Mutating an antibody Fv against a DUF3757 domain-containing protein

The target is a DUF3757 domain-containing protein from Candidatus Fukatsuia, possibly a single domain of it: MKVSHALFMIVSYMSVTSSWAIDGSCPPSSQITKQCNDKECTYTATYPPEGLGWTSARQRKENLDNSRPELNFKEAIILIDKKVAPFVCVYSSAGYDNKDLRLLVSSPVKSTVNKDSNHWKENKQLNRWSCVDSDPASCVFEYSQ

The starting design is an antibody Fv: VH: QVQLVQSGAEVKKPGASVKVSCKASGYTFTDHAISWVRQAPGQGLEWMGVIVLEDDTEYAQKLQGRVTMTTDTSTSTAYMELRSLRSDDTAVYYCARYYGTSFDVWGQGTTVTVSS VL: DIQMTQSPSSLSASVGDRVTITCRASEDVMFFLSWYQQKPGKAPKLLIYAADALETGVPSRFSGSGSGTDFTLTISSLQPEDFATYYCQQTYSPFTFGQGTKLEIK

Modelled complex:
């Protein structure tokens, strides 16, 4: 059988795939989905990057104002040396009783790489990096699985 | 629905080892870390350590060197082994799932008694 | 190590009372603060996560507040079933519990 371009690409990807760092950012507000059952709602996203799970704290429906659904990105936080939930994405929400909505990575991931951006500010005393911006794409982080 | 079921009670002599199992069901096991917590009779909760995936562990400082935490993803089971047991290791041992920022689901507890 | 100090260590209160338990972290833990209820012979039960969010099935008389280093659990109208020991826990780095607060109902 003659080797097709697809077979070469598959073999090449399998040969080149490595454990090196992947770039990510907090989900844009348009990619955040509200999921509810009878009593509570959770905000989730699977973007970006593909396959990375983002999940909020559970919210009781009585505490939500569905007439004000807007989420506006405020800040990304990277916790240094924390082995679980190393990334926190903060959004302002009028429909969440004017409290900030926080999305966390729910899958076990490791953050062992430095941020290469002037948008990040290190707080050495609090063992974290913070990126305050209205656009989550400005807050690029690196991770590995 | 989400459940952590632990192995049964153990009675051990000082110097022995104990290995407690914690079988998870009702969720994708590899999506969340497992932590271990113990409670001596009449005392508070003491965090022992956490395992992320199969081999990424962090242990409480006072237990470093005596504790090993492992997982078997094929059976959705976490294990905690405590070696060189002393009488003050007598406690109820809990496993708990780390979800978001907290331990949202706990096992029923395993009583380990260390007596001479 | 981040030390978690609860206050008070124990208290007695009557049904219908408002009860407040405080928790102080030795370092800033942001919102990585949880509250657990434990009844004798039972595993702990999550009440509050992320400092102020109610866990599923927890009555609305329970509330959490605070961020950073100072946190409060409030029971707005104490019920007989609230007799228990309460623990705070930080999960910022590494996870540690407060010493507990035993709540006895008069």
């Amino acid at each position: 059988m003659k080797v097709s371009h697809a077979l070469f690409m598959i073999v090449s990807y399998m040969s080149v795939t490595s454990s090196w760092a992947i770039d990510g950012s907090c989900p844009p507000s348009s990619q955040i989905t509200k999921q509810c059952n009878d009593k509570e709602c959770t905000y989730t996203a699977t973007y970006p990057p593909e396959g990375l799970g983002w999940t909020s704290a559970r919210q009781r429906k009585e505490n939500l104002d569905n007439s004000r659904p807007e989420l506006n990105f405020k800040e990304a936080i990277i916790l240094i040396d924390k082995k679980v939930a190393p990334f926190v994405c903060v959004y302002s929400s009028a429909g969440y009783d004017n409290k900030d909505l926080r999305l966390l990575v729910s899958s076990p991931v490791k953050s062992t790489v430095n941020k290469d951006s002037n948008h990040w500010k290190e707080n050495k005393q609090l063992n974290r990096w913070s990126c305050v911006d209205s656009d989550p794409a400005s807050c690029v982080f690196e991770y590995s699985q | 629905q989400v459940q952590l079921v632990q192995s049964g009670a153990e009675v051990k002599k000082p110097g022995a080892s104990v290995k407690v199992s914690c079988k998870a069901s009702g969720y994708t096991f590899t999506d969340h870390a497992i932590s271990w917590v113990r409670q001596a009779p009449g005392q508070g909760l003491e965090w022992m350590g956490v395992i992320v995936l199969e081999d990424d562990t962090e242990y409480a400082q006072k237990l470093q060197g005596r504790v090993t935490m492992t997982t078997d993803t094929s059976t959705s089971t976490a294990y905690m082994e405590l070696r060189s047991l002393r009488s003050d290791d007598t406690a109820v041992y809990y496993c708990a799932r780390y979800y978001g920022t907290s331990f949202d689901v706990w096992g029923q507890g395993t009583t380990v008694t260390v007596s001479s | 190590d981040i030390q978690m100090t609860q206050s008070p260590s124990s208290l007695s209160a009557s049904v219908g009372d408002r009860v407040t338990i405080t928790c102080r972290a030795s370092e800033d833990v942001m919102f990585f603060l949880s509250w657990y209820q434990q009844k004798p012979g039972k595993a702990p039960k999550l009440l509050i996560y992320a400092a102020d969010a109610l866990e599923t099935g927890v009555p609305s008389r329970f509330s959490g507040s605070g961020s950073g280093t100072d946190f409060t659990l409030t029971i707005s109208s104490l019920q007989p079933e609230d007799f228990a020991t309460y623990y705070c826990q930080q999960t910022y780095s590494p996870f540690t519990f407060g010493q507990g607060t035993k709540l006895e109902i008069k």

H: and L: mark the binder's heavy and light chains, and unprefixed residues are the target's. Numbering is sequential along each chain. All structures and binding outcomes here are computed predictions, with no measurements behind them.

The starting design straddles the target loop carrying K82, K83 and V84, with CDR-H2 against K83 and P108, CDR-H3 on V84 and CDR-L3 at K82. L:F31 and L:F32 cover the strand residues L79, V88 and L104. L:Y49 and L:E55 meet R58, while L:Y92 reaches L126 through R128.

The first variant combines H:E58W, L:F32I and L:F95W. H:E58 lies against K83, L:F32 covers L79, K82, V88 and L104, and L:F95 grazes K82 and V84. These mutations yield a looser predicted binder than the start, with no reliable pose. Isoleucine may cover less surface than phenylalanine, or the tryptophans may crowd the loop.

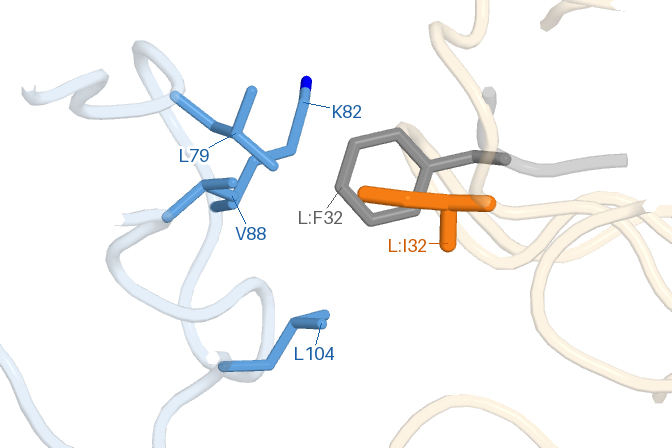
L:F32I beside L79, K82, V88 and L104, with the old side chain gray, the new one orange and target residues blue. Each close-up shows one of several predicted models, with close polar atoms joined by dashes; some don't hold up in repeat predictions, and the text doesn't count them.

Next, L:F32I joins H:D56V and L:T91Y. H:D56 touches K110 and forms a salt bridge with K83, and the L:T91 backbone hydrogen-bonds to K82. With these included, the binder is expected to underperform the start. Its placement is uncertain, though losing an acid between lysines is one plausible cost.

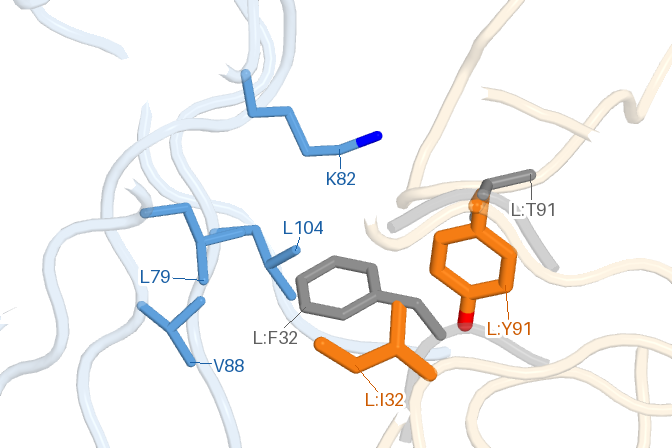
L:F32I and L:T91Y laid onto the earlier pose, with L79, K82, V88 and L104.

L:E55F, L:T91V and L:Y92E change the salt-bridge partner of R58, the threonine at K82, and a tyrosine that rests on L79 and R128 and hydrogen-bonds to K82 and the L126 and N127 backbone. Predicted affinity decreases sharply. No dependable pose emerges, perhaps because several polar anchors are disturbed together.

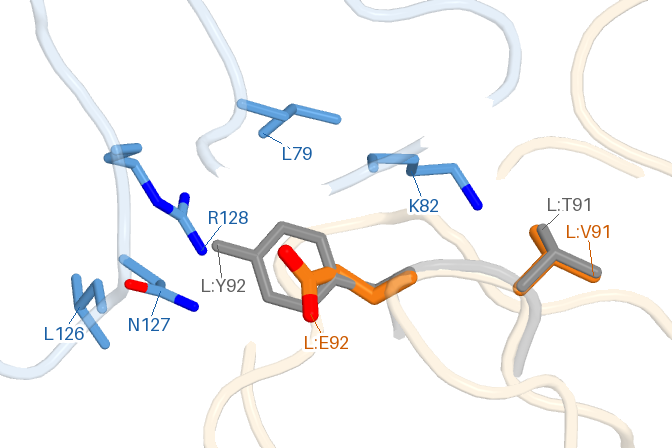
L:Y92E and L:T91V laid onto the earlier pose, with L79, K82, L126, N127 and R128.

H:T30D and H:D31S alter CDR-H1 residues that skim the loop around P108, and H:V52T alters a valine seated against K83 and P108. Afterward, the modelled binder holds the target more loosely than the start does. Its pose is unresolved. Threonine keeps valine's shape, but its hydroxyl may suit a proline contact poorly.

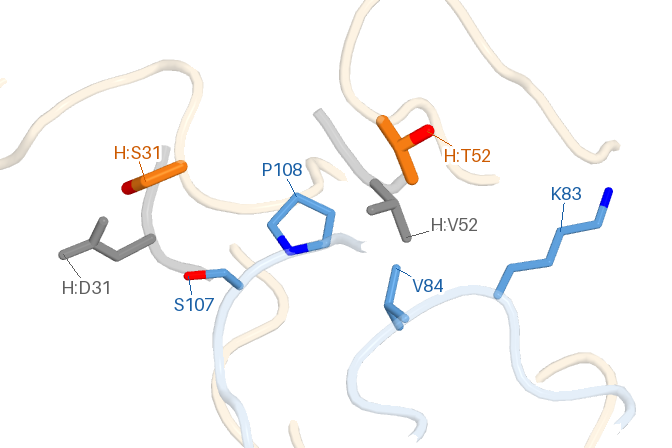
H:V52T and H:D31S near K83, V84, S107 and P108.

H:T30E, H:E58R and L:L54V replace residues that respectively brush P108, lie against K83 and brush R58. Next to the start, this variant is predicted to bind far worse, and it finds no trustworthy placement. Arginine beside K83 could be repelled, although the mutations are not separated.

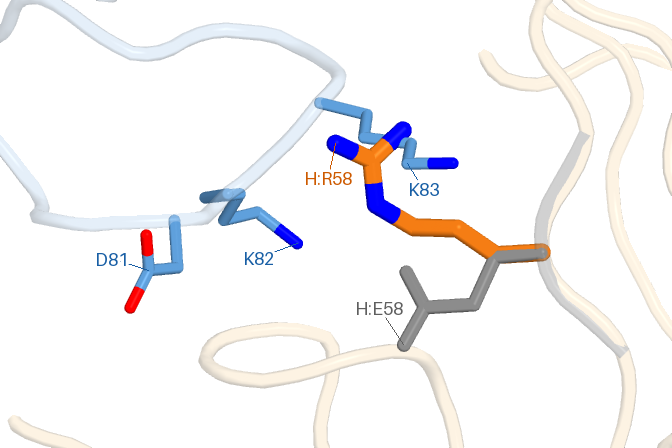
H:E58R laid onto the earlier pose, with D81, K82 and K83.

H:D31H, H:E58D and L:E55Q change the light contact with S106 through P108, the acid on K83 and the salt bridge to R58. Together they yield a much tighter predicted binder, which becomes the best design so far. H:H31 still only skims its loop, H:D58 stays on K83, and L:Q55 hydrogen-bonds to R58. The shorter acid or the neutral amide may fit better, but such similar contacts do not explain so large a gain.

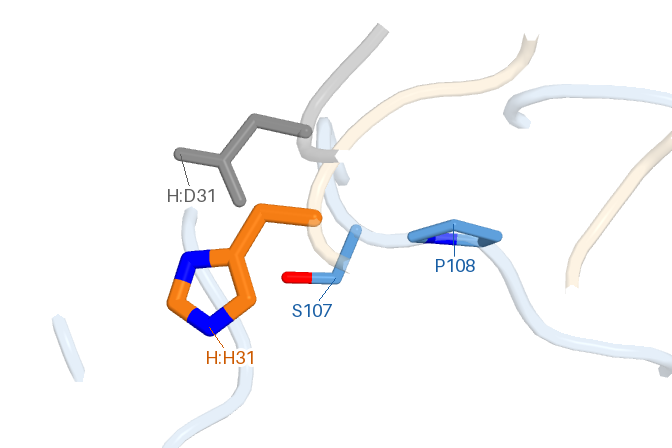
H:D31H beside S107 and P108.

On that background, L:F95Y adds a hydroxyl to the CDR-L3 ring that grazes K82 and V84. With it, the binder is expected to outbind the best design so far, and the mutation is kept. L:Y95 only brushes K83, while H:D56 gains packing against that lysine. The benefit may be indirect, through a small adjustment around the loop.

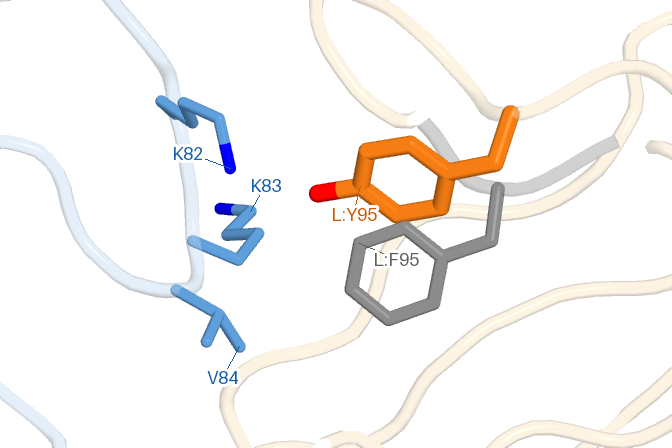
L:F95Y beside K82, K83 and V84.

H:Y98R, H:Y99E and L:L54D put charges in place of a tyrosine that hydrogen-bonds to K82 and rests on V84, a tyrosine on S106, and a leucine faintly touching R58 and R60. Computed affinity decreases greatly. H:R98 keeps V84 but loses the K82 bond, and H:E99 makes no lasting contact. L:D54 forms a salt bridge with R60, and the K110 bridge passes from H:D56 to H:D55. These pairings apparently cannot replace the CDR-H3 rings.

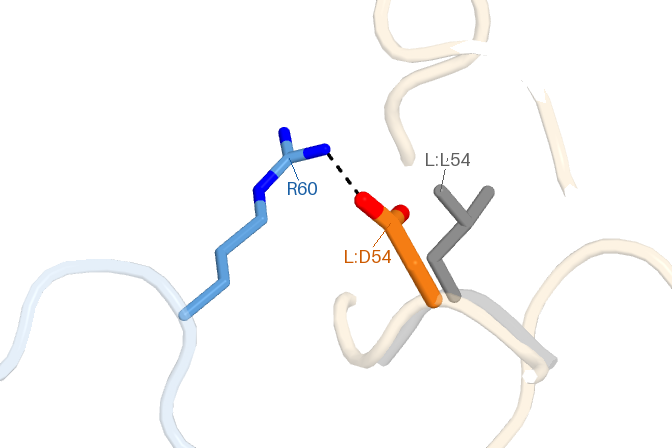
L:L54D beside R60.

H:V52D, alone, puts an acid where valine meets K83 and P108. After it, the binder is predicted to hold on far more loosely than the best design so far, with no reliable pose. Despite the nearby lysine, this spot probably needs nonpolar packing, which also fits the variant containing H:V52T.

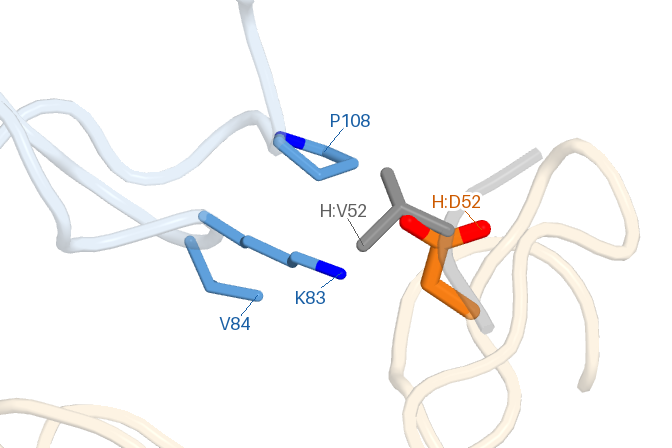
H:V52D among K83, V84 and P108.

H:H31D and L:Q55E restore starting residues at the edge of the P108 loop and at the R58 hydrogen bond, while H:D56I replaces an acid now bridging both K83 and K110. Next to the best design so far, this variant is predicted to bind much worse. H:I56 keeps only packing on K110, L:E55 scarcely reaches R58, and H:D31 remains peripheral. L:F32 gains contact with L104, but the lost polar bonds likely matter more.

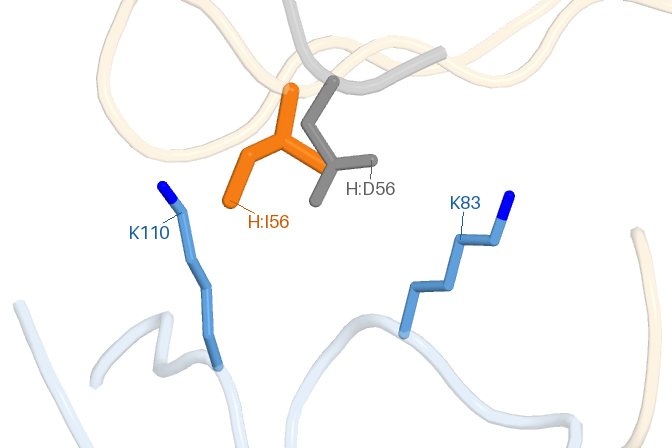
H:D56I beside K83 and K110.

L:Y49W, L:Y92E and L:Y95H replace a framework tyrosine resting on A57 and hydrogen-bonded to R58, the tyrosine spanning L79 and the L126 backbone, and the one brushing K83. They yield a far looser predicted binder. L:W49 shifts to S56 and A57, L:E92 trades its contacts for an R128 salt bridge, and L:H95 grazes K82. The L:Q55 bond to R58 and the H:Y98 bond to K82 also vanish, suggesting that the disruption spreads.

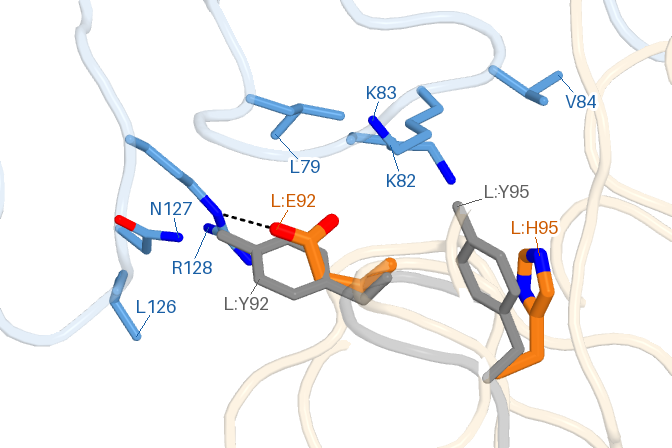
L:Y92E and L:Y95H with L79, K82, K83, V84, L126, N127 and R128.

H:Y98K, alone, replaces the tyrosine that bonds to K82 and rests on V84. With lysine there, the binder is expected to fall far short of the best design so far, and its placement is uncertain. As with arginine, a positive charge probably sits badly beside K82 and cannot accept its hydrogen bond.

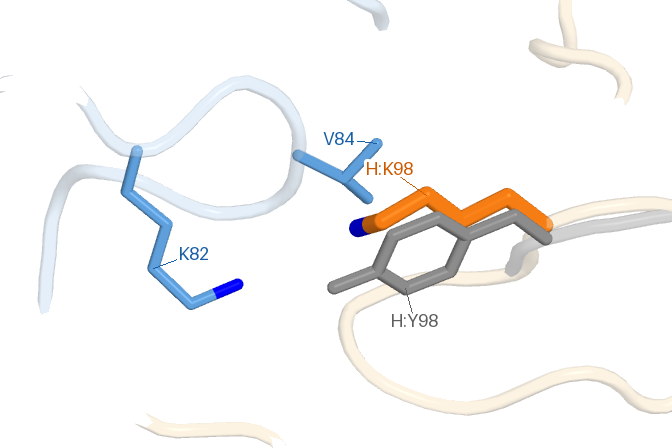
H:Y98K laid onto the earlier pose, with K82 and V84.

H:H31D, H:T57S and H:G100L change residues with only faint contacts: histidine at S107 and P108, threonine at K83, and glycine at K82, V84 and A85. Predicted affinity increases, and all are carried forward. H:L100 lies against T55 and L104, and its backbone hydrogen-bonds to S106. H:D31 stays marginal and H:S57 has no steady contact. Elsewhere, H:A33 gains V84 and L:P94 gains D81, while H:D56 loses its packing on K83. Leucine filling unused space is the likeliest reason, though it is never tested alone.

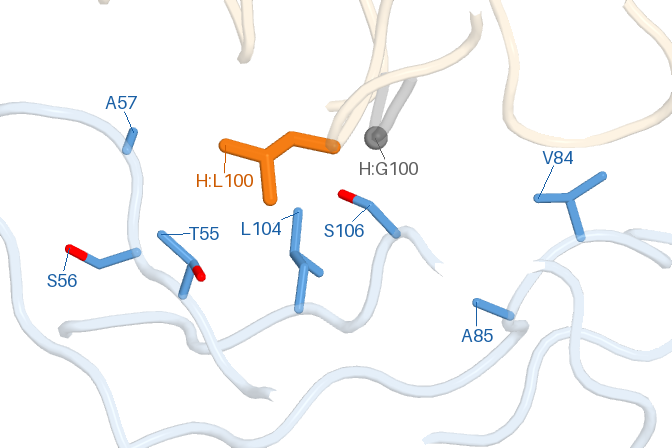
H:G100L with T55, S56, A57, V84, A85, L104 and S106.

L:D28E lengthens a CDR-L1 acid resting on L126. The modelled binder then holds on about as tightly as the best design so far, and the mutation is not kept. L:E28 still touches L126, and L:S93 gains a hydrogen bond to D81. This edge position seems to tolerate either acid.

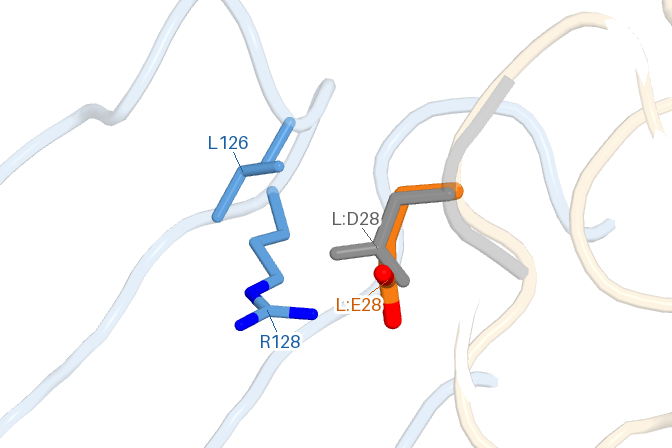
L:D28E beside L126 and R128.

L:D28E returns with L:F32K and L:Y92L. L:F32 covers L79, K82 and V88, while L:Y92 rests on L79 and hydrogen-bonds to R128 and the L126 backbone. Next to the best design so far, this variant is predicted to bind far worse. L:K32 keeps only L79, L:E28 drifts off L126, and L:L92 stays on L79 but drops the tyrosine's bonds. L:L92 and L:Y95 gain bonds to K82, yet H:Y98 loses its own and H:L100 loses S106. Since L:D28E alone is neutral, the ring replacements probably bear the cost.

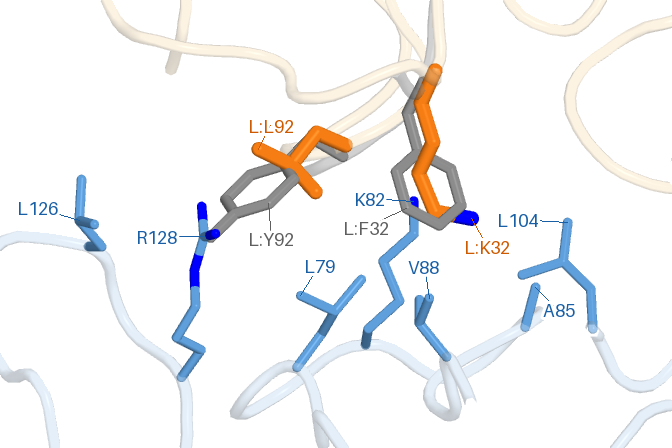
L:Y92L and L:F32K with L79, K82, A85, V88, L104, L126 and R128.

The best design overall carries H:T57S, H:E58D, H:G100L, L:E55Q and L:F95Y, with H:D31 restored. It is predicted to bind far better than the start, through a confidently modelled interface: VH: QVQLVQSGAEVKKPGASVKVSCKASGYTFTDHAISWVRQAPGQGLEWMGVIVLEDDSDYAQKLQGRVTMTTDTSTSTAYMELRSLRSDDTAVYYCARYYLTSFDVWGQGTTVTVSS VL: DIQMTQSPSSLSASVGDRVTITCRASEDVMFFLSWYQQKPGKAPKLLIYAADALQTGVPSRFSGSGSGTDFTLTISSLQPEDFATYYCQQTYSPYTFGQGTKLEIK

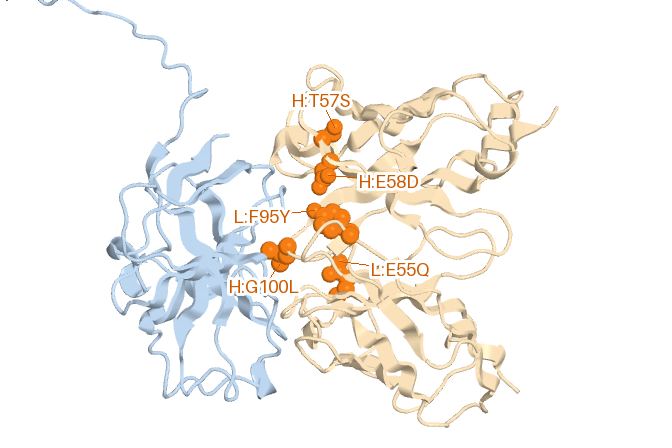
The whole final complex, with the target pale blue, the binder pale orange and side chains that differ from the start as orange spheres.

The predictions favor aromatic and nonpolar cover over L79, V88 and L104, supplied by L:F31, L:F32, L:Y92 and H:L100. Around the lysine loop, they favor tyrosine at H:98 for K82 and V84, tyrosine at L:95, and nonpolar H:V52 against K83 and P108. Aspartates at H:56 and H:58 suit K110 and K83, while R58 is served by hydrogen bonds from L:Y49, L:Q55 and L:T56.

The clearest things to avoid are an acid at H:52 and a positive charge at H:98. Variants replacing L:F32, L:Y92 or H:D56 also fare poorly in prediction, though always alongside other mutations. The site is rich in lysine and arginine, but the predictions do not favor giving up ring packing and hydrogen bonds for another salt bridge.